User: The target is translation initiation factor IF2/IF5 from Thermoprotei.

Target sequence: MSVIDDYGYLLERAYSKLQVRREAKPIDLPDLDIDYAANKTIVKNLQQISQRINRNPRIIARYFLKGSALSGAINPSGALEIYGKVSKKSLQDLYRRFIQTYVRCPTCGSIDTDMAKKGKIWIIKCLACGAESTVEAI

Starting antibody Fv: VH: QVQLQQSGPELVKPGASVKMSCKASGYTLTNAGMGWVKQRTGQGLEWIGEIFSGQGKIYYNEKFKDKATLTADKSSNTAYMQLSSLTSEDSAVYFCARNLPGYGRAFAYWGQGTTVTVSS VL: DIELTQSPASLSASVGETVTITCRASGNIYGRLAWYQQKQGKSPQLLVYKASNLADGVPSRFSGSGSGTQYSLKINSLQPEDFGSYYCQHRDSSFTFTFGGGTKLEIK

Folding the sequences together gives this model.
């Protein structure tokens, strides 16, 4: 196999990634629905988000609690109660980072992905392009 | 402009095999999955399978795993489906269709179809 | 494993009428539903994805809705070009595509 064949393959792969990005639709995710009560912050639509991105709500909650350095729990209605005041902007930043790190396919940008736990390494499987990638456990 | 151009109609005998093509233009075949769908005259749509040629992965509907073989040639940007041991039940229009990121789990683009007629 | 049941199987309507086609899933599909239009002798074309998002170039008289196991496609003020067949579709984490049985929309 010649060096020219290897170079042509790499160039085509790079162009392919650029074309996919240009053709992709914007990510359509629900906004966080945030309430405040007493000294608590409540993410009311945790279940909606969990269903849209196909992720266990306990994993999403763990990320928000760890990122805010606060305790909390999922209440009987499925909402996340954070025991402390967290600004809407801080939660929105955490949400964006969670999607980028644990949901979005790094190859094609799709959020149509599944996740499997394998100890300290989690596997993200993309249903749009078929790629698999790994991330560190939360 | 994204287009999927399929090969022309096939008239074949029972017991034979047929191989049809789906040439992609306006994007690179390896960037997403390519699905294949069967439609008999006056009938609904049946999913046959999907090839992710960039990942070397192929998924089949169990009904078609012994009937259809999906392949791809990245140098010609073309996906292929071969149907084996043809019977009259295989007479149908066959479509290729493409996933695209952001469209969820839907086929965003479709080829024009290849008609296969199995006759004795 | 998910089965999709479309109703009605066929429907007659006049130009200018509003029609609704339904798709029922055998289990919760979380809005992971698409709708296609297929005119006779043509390829299917994507109308709606993610239950309610219109595909590019689809007229605003089409709308999708639903959640859980119940989904609908509504066509307001039917035009002559809207007659044909309509299919719902789901795809789950196993990569399996499932189509509904279809609804044929005919001119009255």
């Amino acid at each position: 196999m010649s060096v020219i064949d290897d170079y042509g393959y790499l160039l085509e792969r790079a162009y392919s990634k650029l074309q996919v990005r240009r053709e992709a639709k914007p990510i359509d995710l629900p906004d966080l629905d945030i309430d405040y009560a007493a000294n608590k912050t409540i993410v009311k639509n945790l279940q909606q988000i969990s269903q849209r991105i196909n992720r266990n709500p306990r994993i999403i909650a763990r990320y928000f609690l760890k990122g805010s350095a606060l305790s909390g729990a999922i209440n009987p209605s499925g909402a996340l109660e954070i025991y402390g005041k967290v600004s809407k902007k801080s939660l929105q930043d955490l949400y964006r980072r969670f999607i980028q790190t644990y949901v979005r396919c790094p190859t094609c940008g799709s959020i149509d992905t599944d996740m499997a736990k394998k100890g300290k390494i989690w596997i993200i499987k993309c249903l749009a392009c078929g790629a698999e990638s790994t991330v560190e456990a939360i | 402009q994204v287009q999927l151009q399929q090969s022309g109609p096939e008239l074949v005998k029972p017991g034979a095999s047929v191989k049809m093509s789906c040439k992609a233009s306006g994007y690179t075949l390896t960037n997403a999955g390519m699905g294949w769908v069967k439609q008999r005259t006056g009938q609904g749509l049946e999913w046959i399978g999907e090839i992710f040629s960039g990942q070397g992965k192929i998924y089949y509907n169990e009904k078609f795993k012994d009937k259809a073989t999906l392949t791809a040639d990245k140098s010609s940007n073309t996906a292929y489906m071969q149907l084996s041991s043809l019977t009259s039940e295989d007479s149908a229009v066959y479509f290729c269709a493409r996933n695209l990121p952001g469209y969820g789990r839907a086929f965003a683009y479709w080829g024009q179809g290849t008609t296969v007629t199995v006759s004795s | 494993d998910i089965e999709l049941t479309q109703s009605p199987a066929s429907l007659s309507a006049s130009v200018g009428e509003t029609v609704t086609i339904t798709c029922r899933a055998s289990g919760n599909i979380y809005g992971r539903l698409a709708w296609y239009q297929q005119k006779q002798g043509k390829s299917p074309q994507l109308l709606v994805y993610k239950a309610s998002n219109l595909a590019d170039g689809v007229p605003s008289r089409f709308s999708g809705s639903g959640s859980g196991t119940q989904y609908s496609l509504k066509i307001n003020s039917l035009q002559p070009e809207d007659f044909g067949s309509y299919y719902c579709q789901h795809r789950d984490s196993s990569f399996t595509f499932t189509f509904g049985g279809g609804t044929k929309l005919e001119i009255k």

Expert: All structures and binding effects discussed here are computed predictions, not experimental findings.

User: Numbering each chain sequentially and leaving target residues unprefixed, H:Ala32 in CDR-H1 grazes Ala128 and Cys129. Does H:Ala32Tyr undermine what the starting design does well?

Expert: Yes, it undermines predicted binding. The tyrosine rests against Val20 and Glu23 and hydrogen-bonds to the latter, but contacts elsewhere with Ser110 and Asp28 disappear, perhaps outweighing that gain. The starting design remains the current lead.

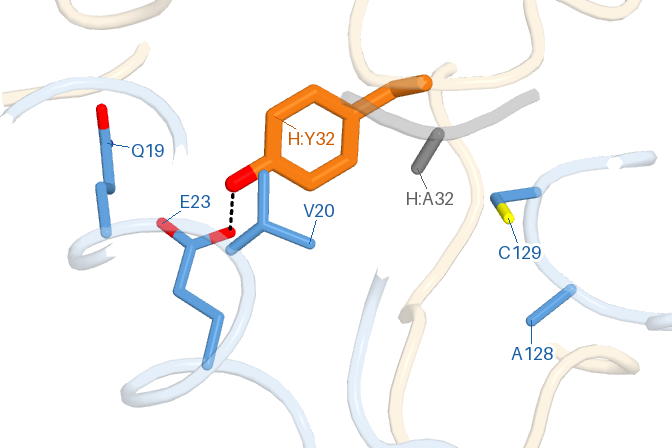
H:Ala32Tyr near Val20, Glu23, Ala128 and Cys129, with the old side chain gray, the new one orange and target residues blue. Only one of the repeated predictions is pictured each time, with dashes for its possible hydrogen bonds; the discussion ignores those that don't recur across predictions.

User: H:Gly102 in CDR-H3 only brushes Lys25. Does combining H:Gly102Met with H:Ala32Tyr help or hurt?

Expert: It helps in the model, and this mutant becomes the current lead. The methionine lies against Gly109 and Ser110, its backbone hydrogen-bonding to Ser110, while the tyrosine merely skims Ala128. H:Arg105 gains a salt bridge to Asp112, though some hydrogen bonds elsewhere go. Since tyrosine alone does worse, methionine likely drives the gain by anchoring CDR-H3.

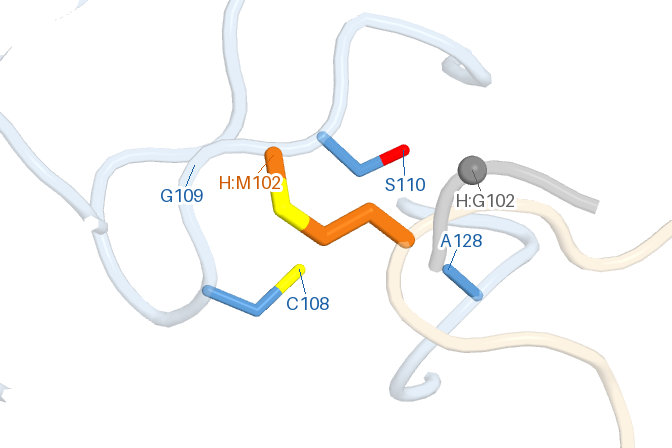
H:Gly102Met near Cys108, Gly109 and Ser110, with the old binder laid onto the new pose.

User: In CDR-H3, H:Leu100 and H:Pro101 now lack stable target contacts. Is it true that H:Leu100Ile with H:Pro101Ala would impair recognition?

Expert: Not true; predicted recognition improves, and both mutations are kept. The alanine settles against Glu23 and Ala24, while the isoleucine finds no lasting partner. Removing proline's ring may let the loop fit better, but neither mutation is tested alone.

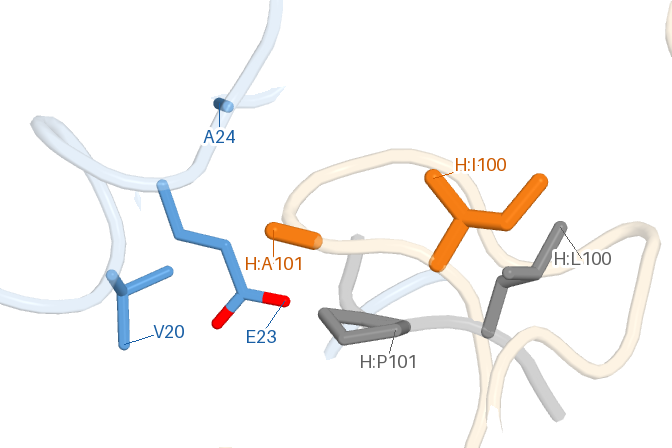
H:Leu100Ile and H:Pro101Ala with Val20, Glu23 and Ala24.

User: H:Gly104 in CDR-H3 hydrogen-bonds to Asp112 through its backbone. Does H:Gly104Ala confer improved recognition?

Expert: No, modelled recognition worsens, so glycine stays. Alanine keeps that bond and presses against Asp112, Leu127 and Ala128, but other residues lose contacts with Ser16, Arg21 and Ala24. Even a methyl group here may ease the antibody away from that helical stretch.

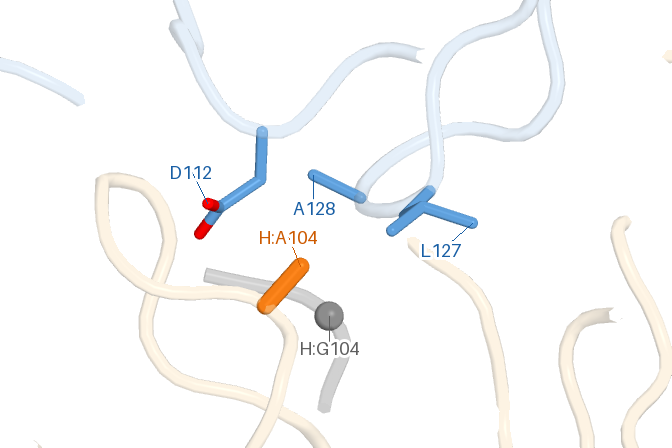
H:Gly104Ala beside Asp112, Leu127 and Ala128.

User: H:Met34 in CDR-H1 makes no consistent target contact. Does H:Met34Ile undermine the current lead?

Expert: No, it keeps pace in the predictions, but is not adopted. Although H:Asn31 gains a hydrogen bond to Lys17, the isoleucine also stays out of the interface, which probably explains the tie.

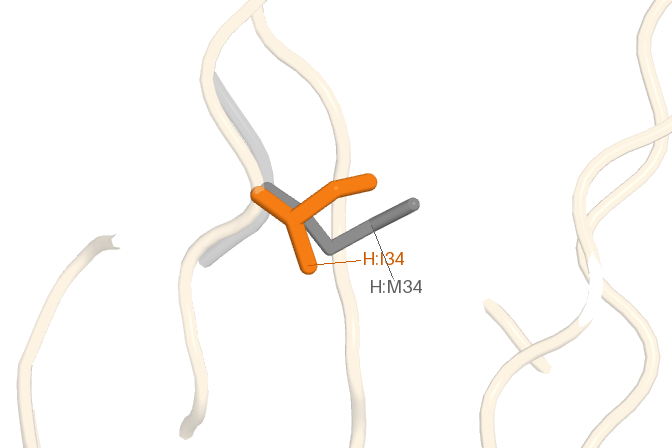
H:Met34Ile, with no target residue close enough to draw.

User: L:Tyr30 in CDR-L1 leans on Gln51, and H:Gly104 has its backbone bond to Asp112. Does L:Tyr30Trp with H:Gly104Pro help or hurt?

Expert: It hurts predicted binding badly, and neither is kept. Tryptophan still meets Gln51. Proline contacts Asp112, Leu127 and Ala128, but the backbone bond is gone. Its rigidity and missing amide hydrogen make it a plausible culprit, though tryptophan may contribute.

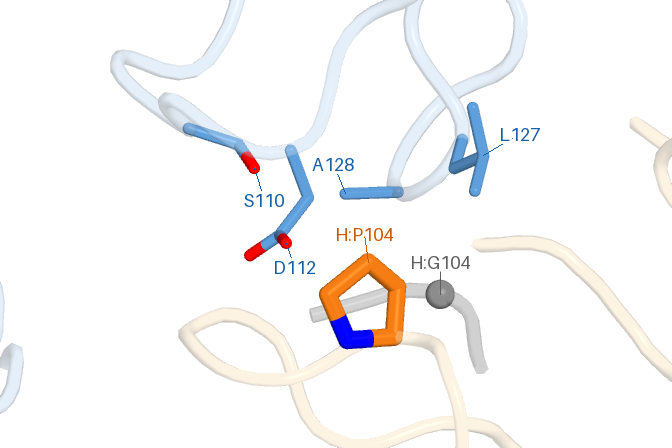
H:Gly104Pro among Ser110, Asp112, Leu127 and Ala128.

User: L:Arg91 in CDR-L3 scarcely reaches Leu127. L:Arg91Lys would impair recognition: true?

Expert: Not true; recognition is predicted to improve, making this mutant the current lead. Lysine nestles against Leu127 and hydrogen-bonds to its backbone, while H:Phe52 and H:Arg105 give up their packing there. Its compact amine may reach the backbone carbonyl more easily than arginine's broad guanidinium group.

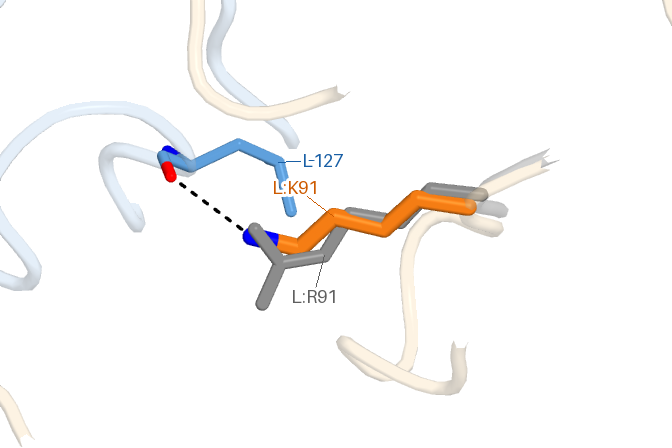
L:Arg91Lys beside Leu127.

User: H:Tyr32 now sits against Val20 and hydrogen-bonds to Glu23. Does H:Tyr32Phe confer improved recognition?

Expert: No; computed recognition is essentially unaffected, and tyrosine stays. Phenylalanine keeps the Val20 contact without the hydrogen bond, suggesting that the ring matters more than the hydroxyl.

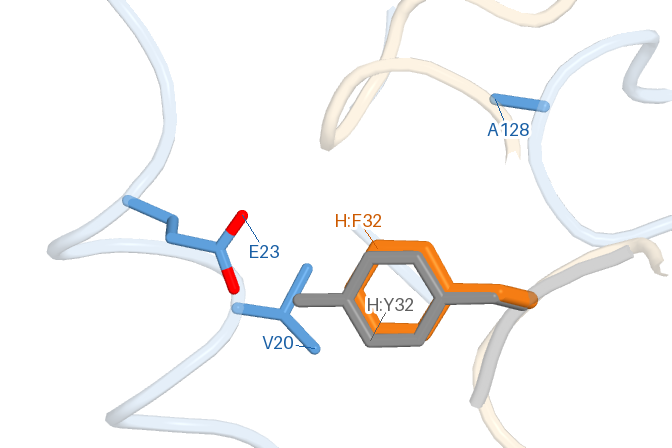
H:Tyr32Phe with Val20, Glu23 and Ala128.

User: H:Arg98 in CDR-H3 forms a salt bridge with Glu23, and L:Tyr30 contacts Gln51. Does H:Arg98Asn with L:Tyr30Pro undermine what the current lead does well?

Expert: Yes, it severely undermines predicted binding, and both are dropped. Neither new residue holds onto the target, the pose shifts, and CDR-H1 loses contacts with Ser16. Losing the charge pair, the aromatic contact or both could be responsible.

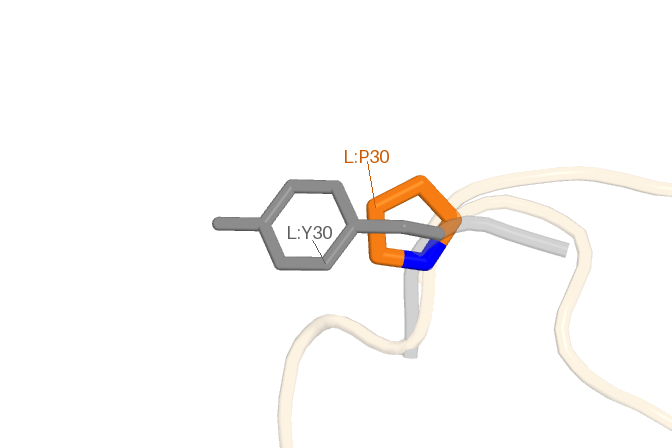
L:Tyr30Pro, with the old binder laid onto the new pose and no target residue near enough to draw.

User: Given H:Tyr32's contacts with Val20 and Glu23, does H:Tyr32Ser help or hurt?

Expert: It hurts greatly in the model, so tyrosine remains. Serine only grazes Ala128 and Cys129, the antibody shifts, and CDR-H3 loses contacts with Arg21, Glu23 and Ala128. A ring against Val20 seems to brace the current lead. That apparently depends on the surrounding loops, since the starting design fares better with alanine than tyrosine.

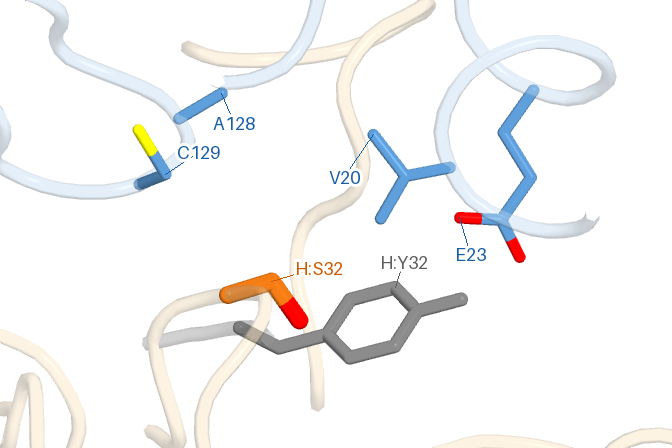
H:Tyr32Ser with Val20, Glu23, Ala128 and Cys129.

User: H:Tyr109 in CDR-H3 lightly brushes Glu23, while L:Tyr30 rests on Gln51. Is it true that H:Tyr109Asp with L:Tyr30Arg would impair recognition?

Expert: True, predicted recognition is impaired, and neither is adopted. Arginine retains Gln51 and adds a hydrogen bond to Asn54, but aspartate has no stable partner, the pose moves, and Ser16 contacts are lost. Repulsion between aspartate and Glu23 is one possibility, though the two mutations' effects cannot be separated.

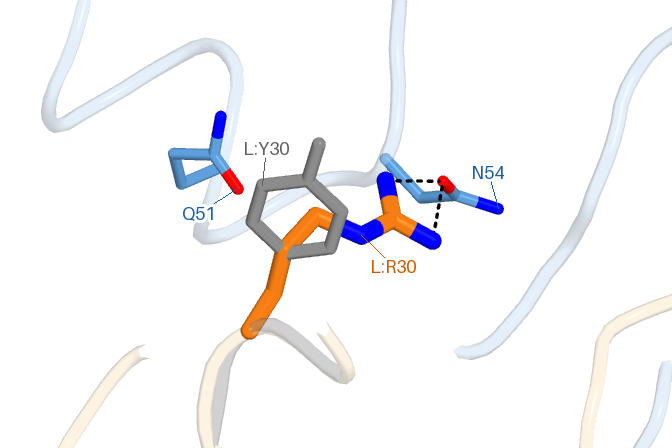
L:Tyr30Arg near Gln51 and Asn54, with the old binder laid onto the new pose.

User: H:Arg105 in CDR-H3 lies against Asp112 and forms a salt bridge with it. Does H:Arg105His confer improved recognition?

Expert: No, recognition is expected to worsen, so arginine stays. Histidine hydrogen-bonds to Asp112 through both backbone and side chain, but the pose shifts and contacts with Ser16 and Val20 go. Shorter and mostly neutral, it probably cannot replace the charge pair.

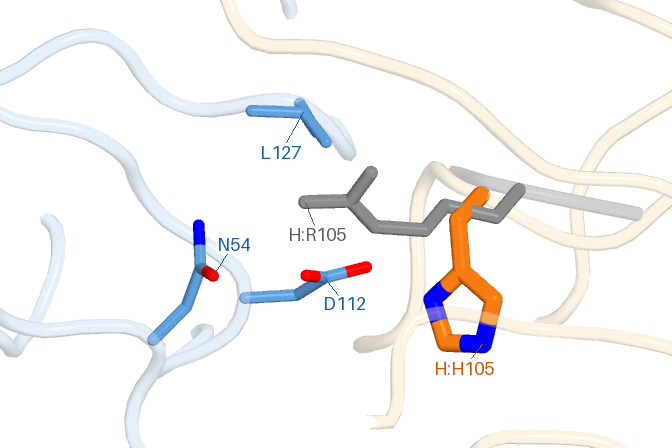
H:Arg105His with Asn54, Asp112 and Leu127.

User: H:Lys57 in CDR-H2 meets Glu132 in a salt bridge, and H:Gly104 bonds to Asp112. Does H:Lys57Asp with H:Gly104Ala undermine the current lead?

Expert: Yes, predicted binding is far worse, and both are discarded. The model cannot place this mutant reliably, so its contacts are unknown. H:Gly104Ala alone costs less in an earlier background, suggesting that an acid facing Glu132 adds to the damage.

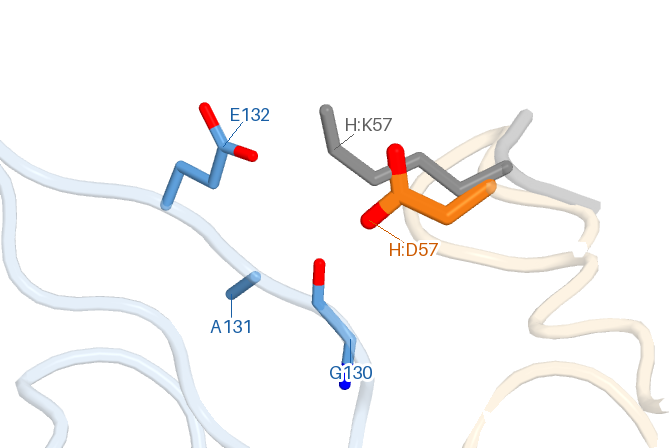
H:Lys57Asp near Gly130, Ala131 and Glu132, with the mutant laid onto the earlier design's pose.

User: H:Gly33 in CDR-H1 makes glancing contact with Ala128. Does H:Gly33Ser help or hurt?

Expert: Neither, by the prediction, so glycine is retained. H:Phe52 regains contact with Leu127, but serine still only skims Ala128, its hydroxyl apparently finding no target partner.

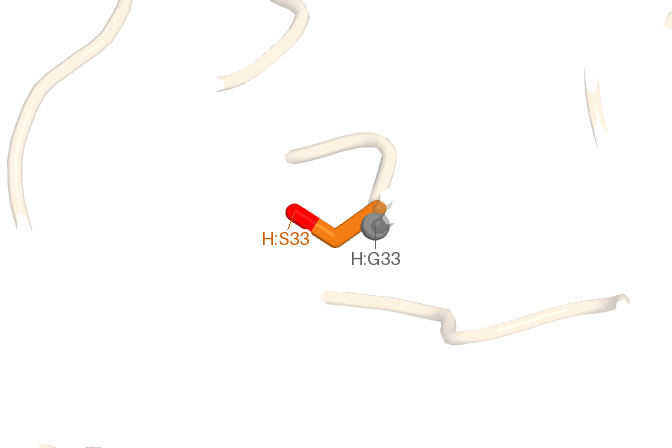
H:Gly33Ser, with no target residue close enough to draw.

User: With H:Gly104 bonded to Asp112 through its backbone, H:Gly104Gln would impair recognition: true?

Expert: True, modelled recognition is sharply impaired, and the mutation is dropped. Glutamine touches Asp112 without the backbone bond. Despite some new contacts elsewhere, H:Ala101 loses Glu23 and H:Met102 loses Arg21. Together with the alanine and proline mutants, this suggests the loop needs glycine's small size or flexibility.

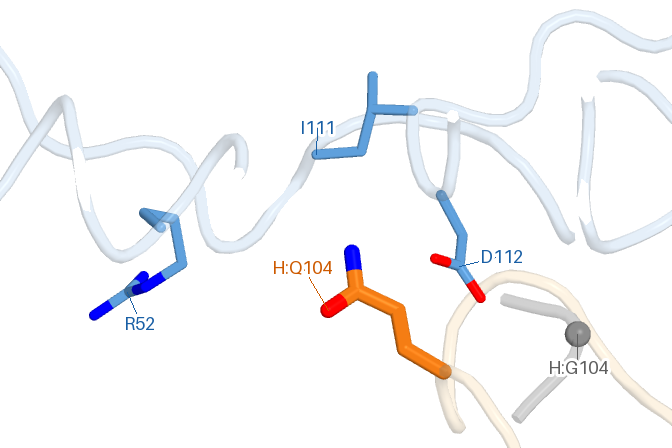
H:Gly104Gln near Arg52, Ile111 and Asp112, with the old binder laid onto the new pose.

User: Which design comes out best overall?

Expert: The current lead, carrying H:Ala32Tyr, H:Leu100Ile, H:Pro101Ala, H:Gly102Met and L:Arg91Lys. It is predicted to bind far better than the start, with a confidently modelled interface.

Final sequence: VH: QVQLQQSGPELVKPGASVKMSCKASGYTLTNYGMGWVKQRTGQGLEWIGEIFSGQGKIYYNEKFKDKATLTADKSSNTAYMQLSSLTSEDSAVYFCARNIAMYGRAFAYWGQGTTVTVSS VL: DIELTQSPASLSASVGETVTITCRASGNIYGRLAWYQQKQGKSPQLLVYKASNLADGVPSRFSGSGSGTQYSLKINSLQPEDFGSYYCQHKDSSFTFTFGGGTKLEIK

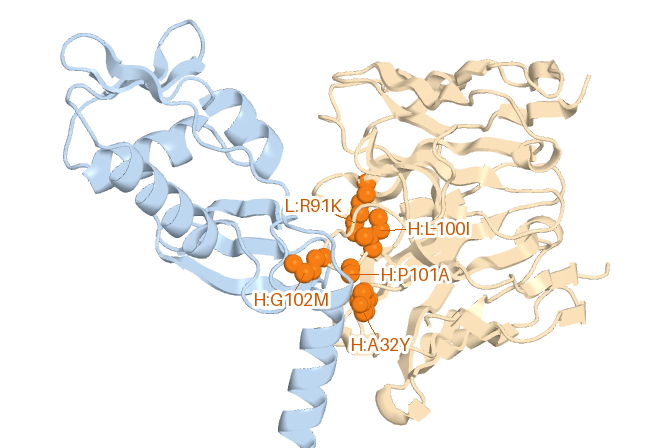
The final complex, with the target pale blue, the binder pale orange and side chains that differ from the start as orange spheres.

User: What does this target want from a binder?

Expert: Along the target stretch from Ser16 to Ala24, the predictions favor an aromatic ring at H:32 against Val20, supported by hydrogen bonds from H:Asn31 to Ser16, a positive H:Arg98 opposite Glu23 and a small H:Ala101.

At the loop from Gly109 to Asp112, they favor methionine's long, flexible side chain at H:102, glycine at H:104 and arginine at H:105. From Leu127 to Glu132, they favor lysines at L:91 and H:57, with aromatic packing from H:Phe52 and L:Phe95. L:Tyr30 covers Gln51, though its contribution is never isolated.

The predictions argue against adding a side chain at H:104, removing the H:32 ring once the neighboring loops have changed, or giving up the positive charges facing Glu23, Asp112 and Glu132. A new local contact can also cost others, so the whole interface needs weighing after each mutation.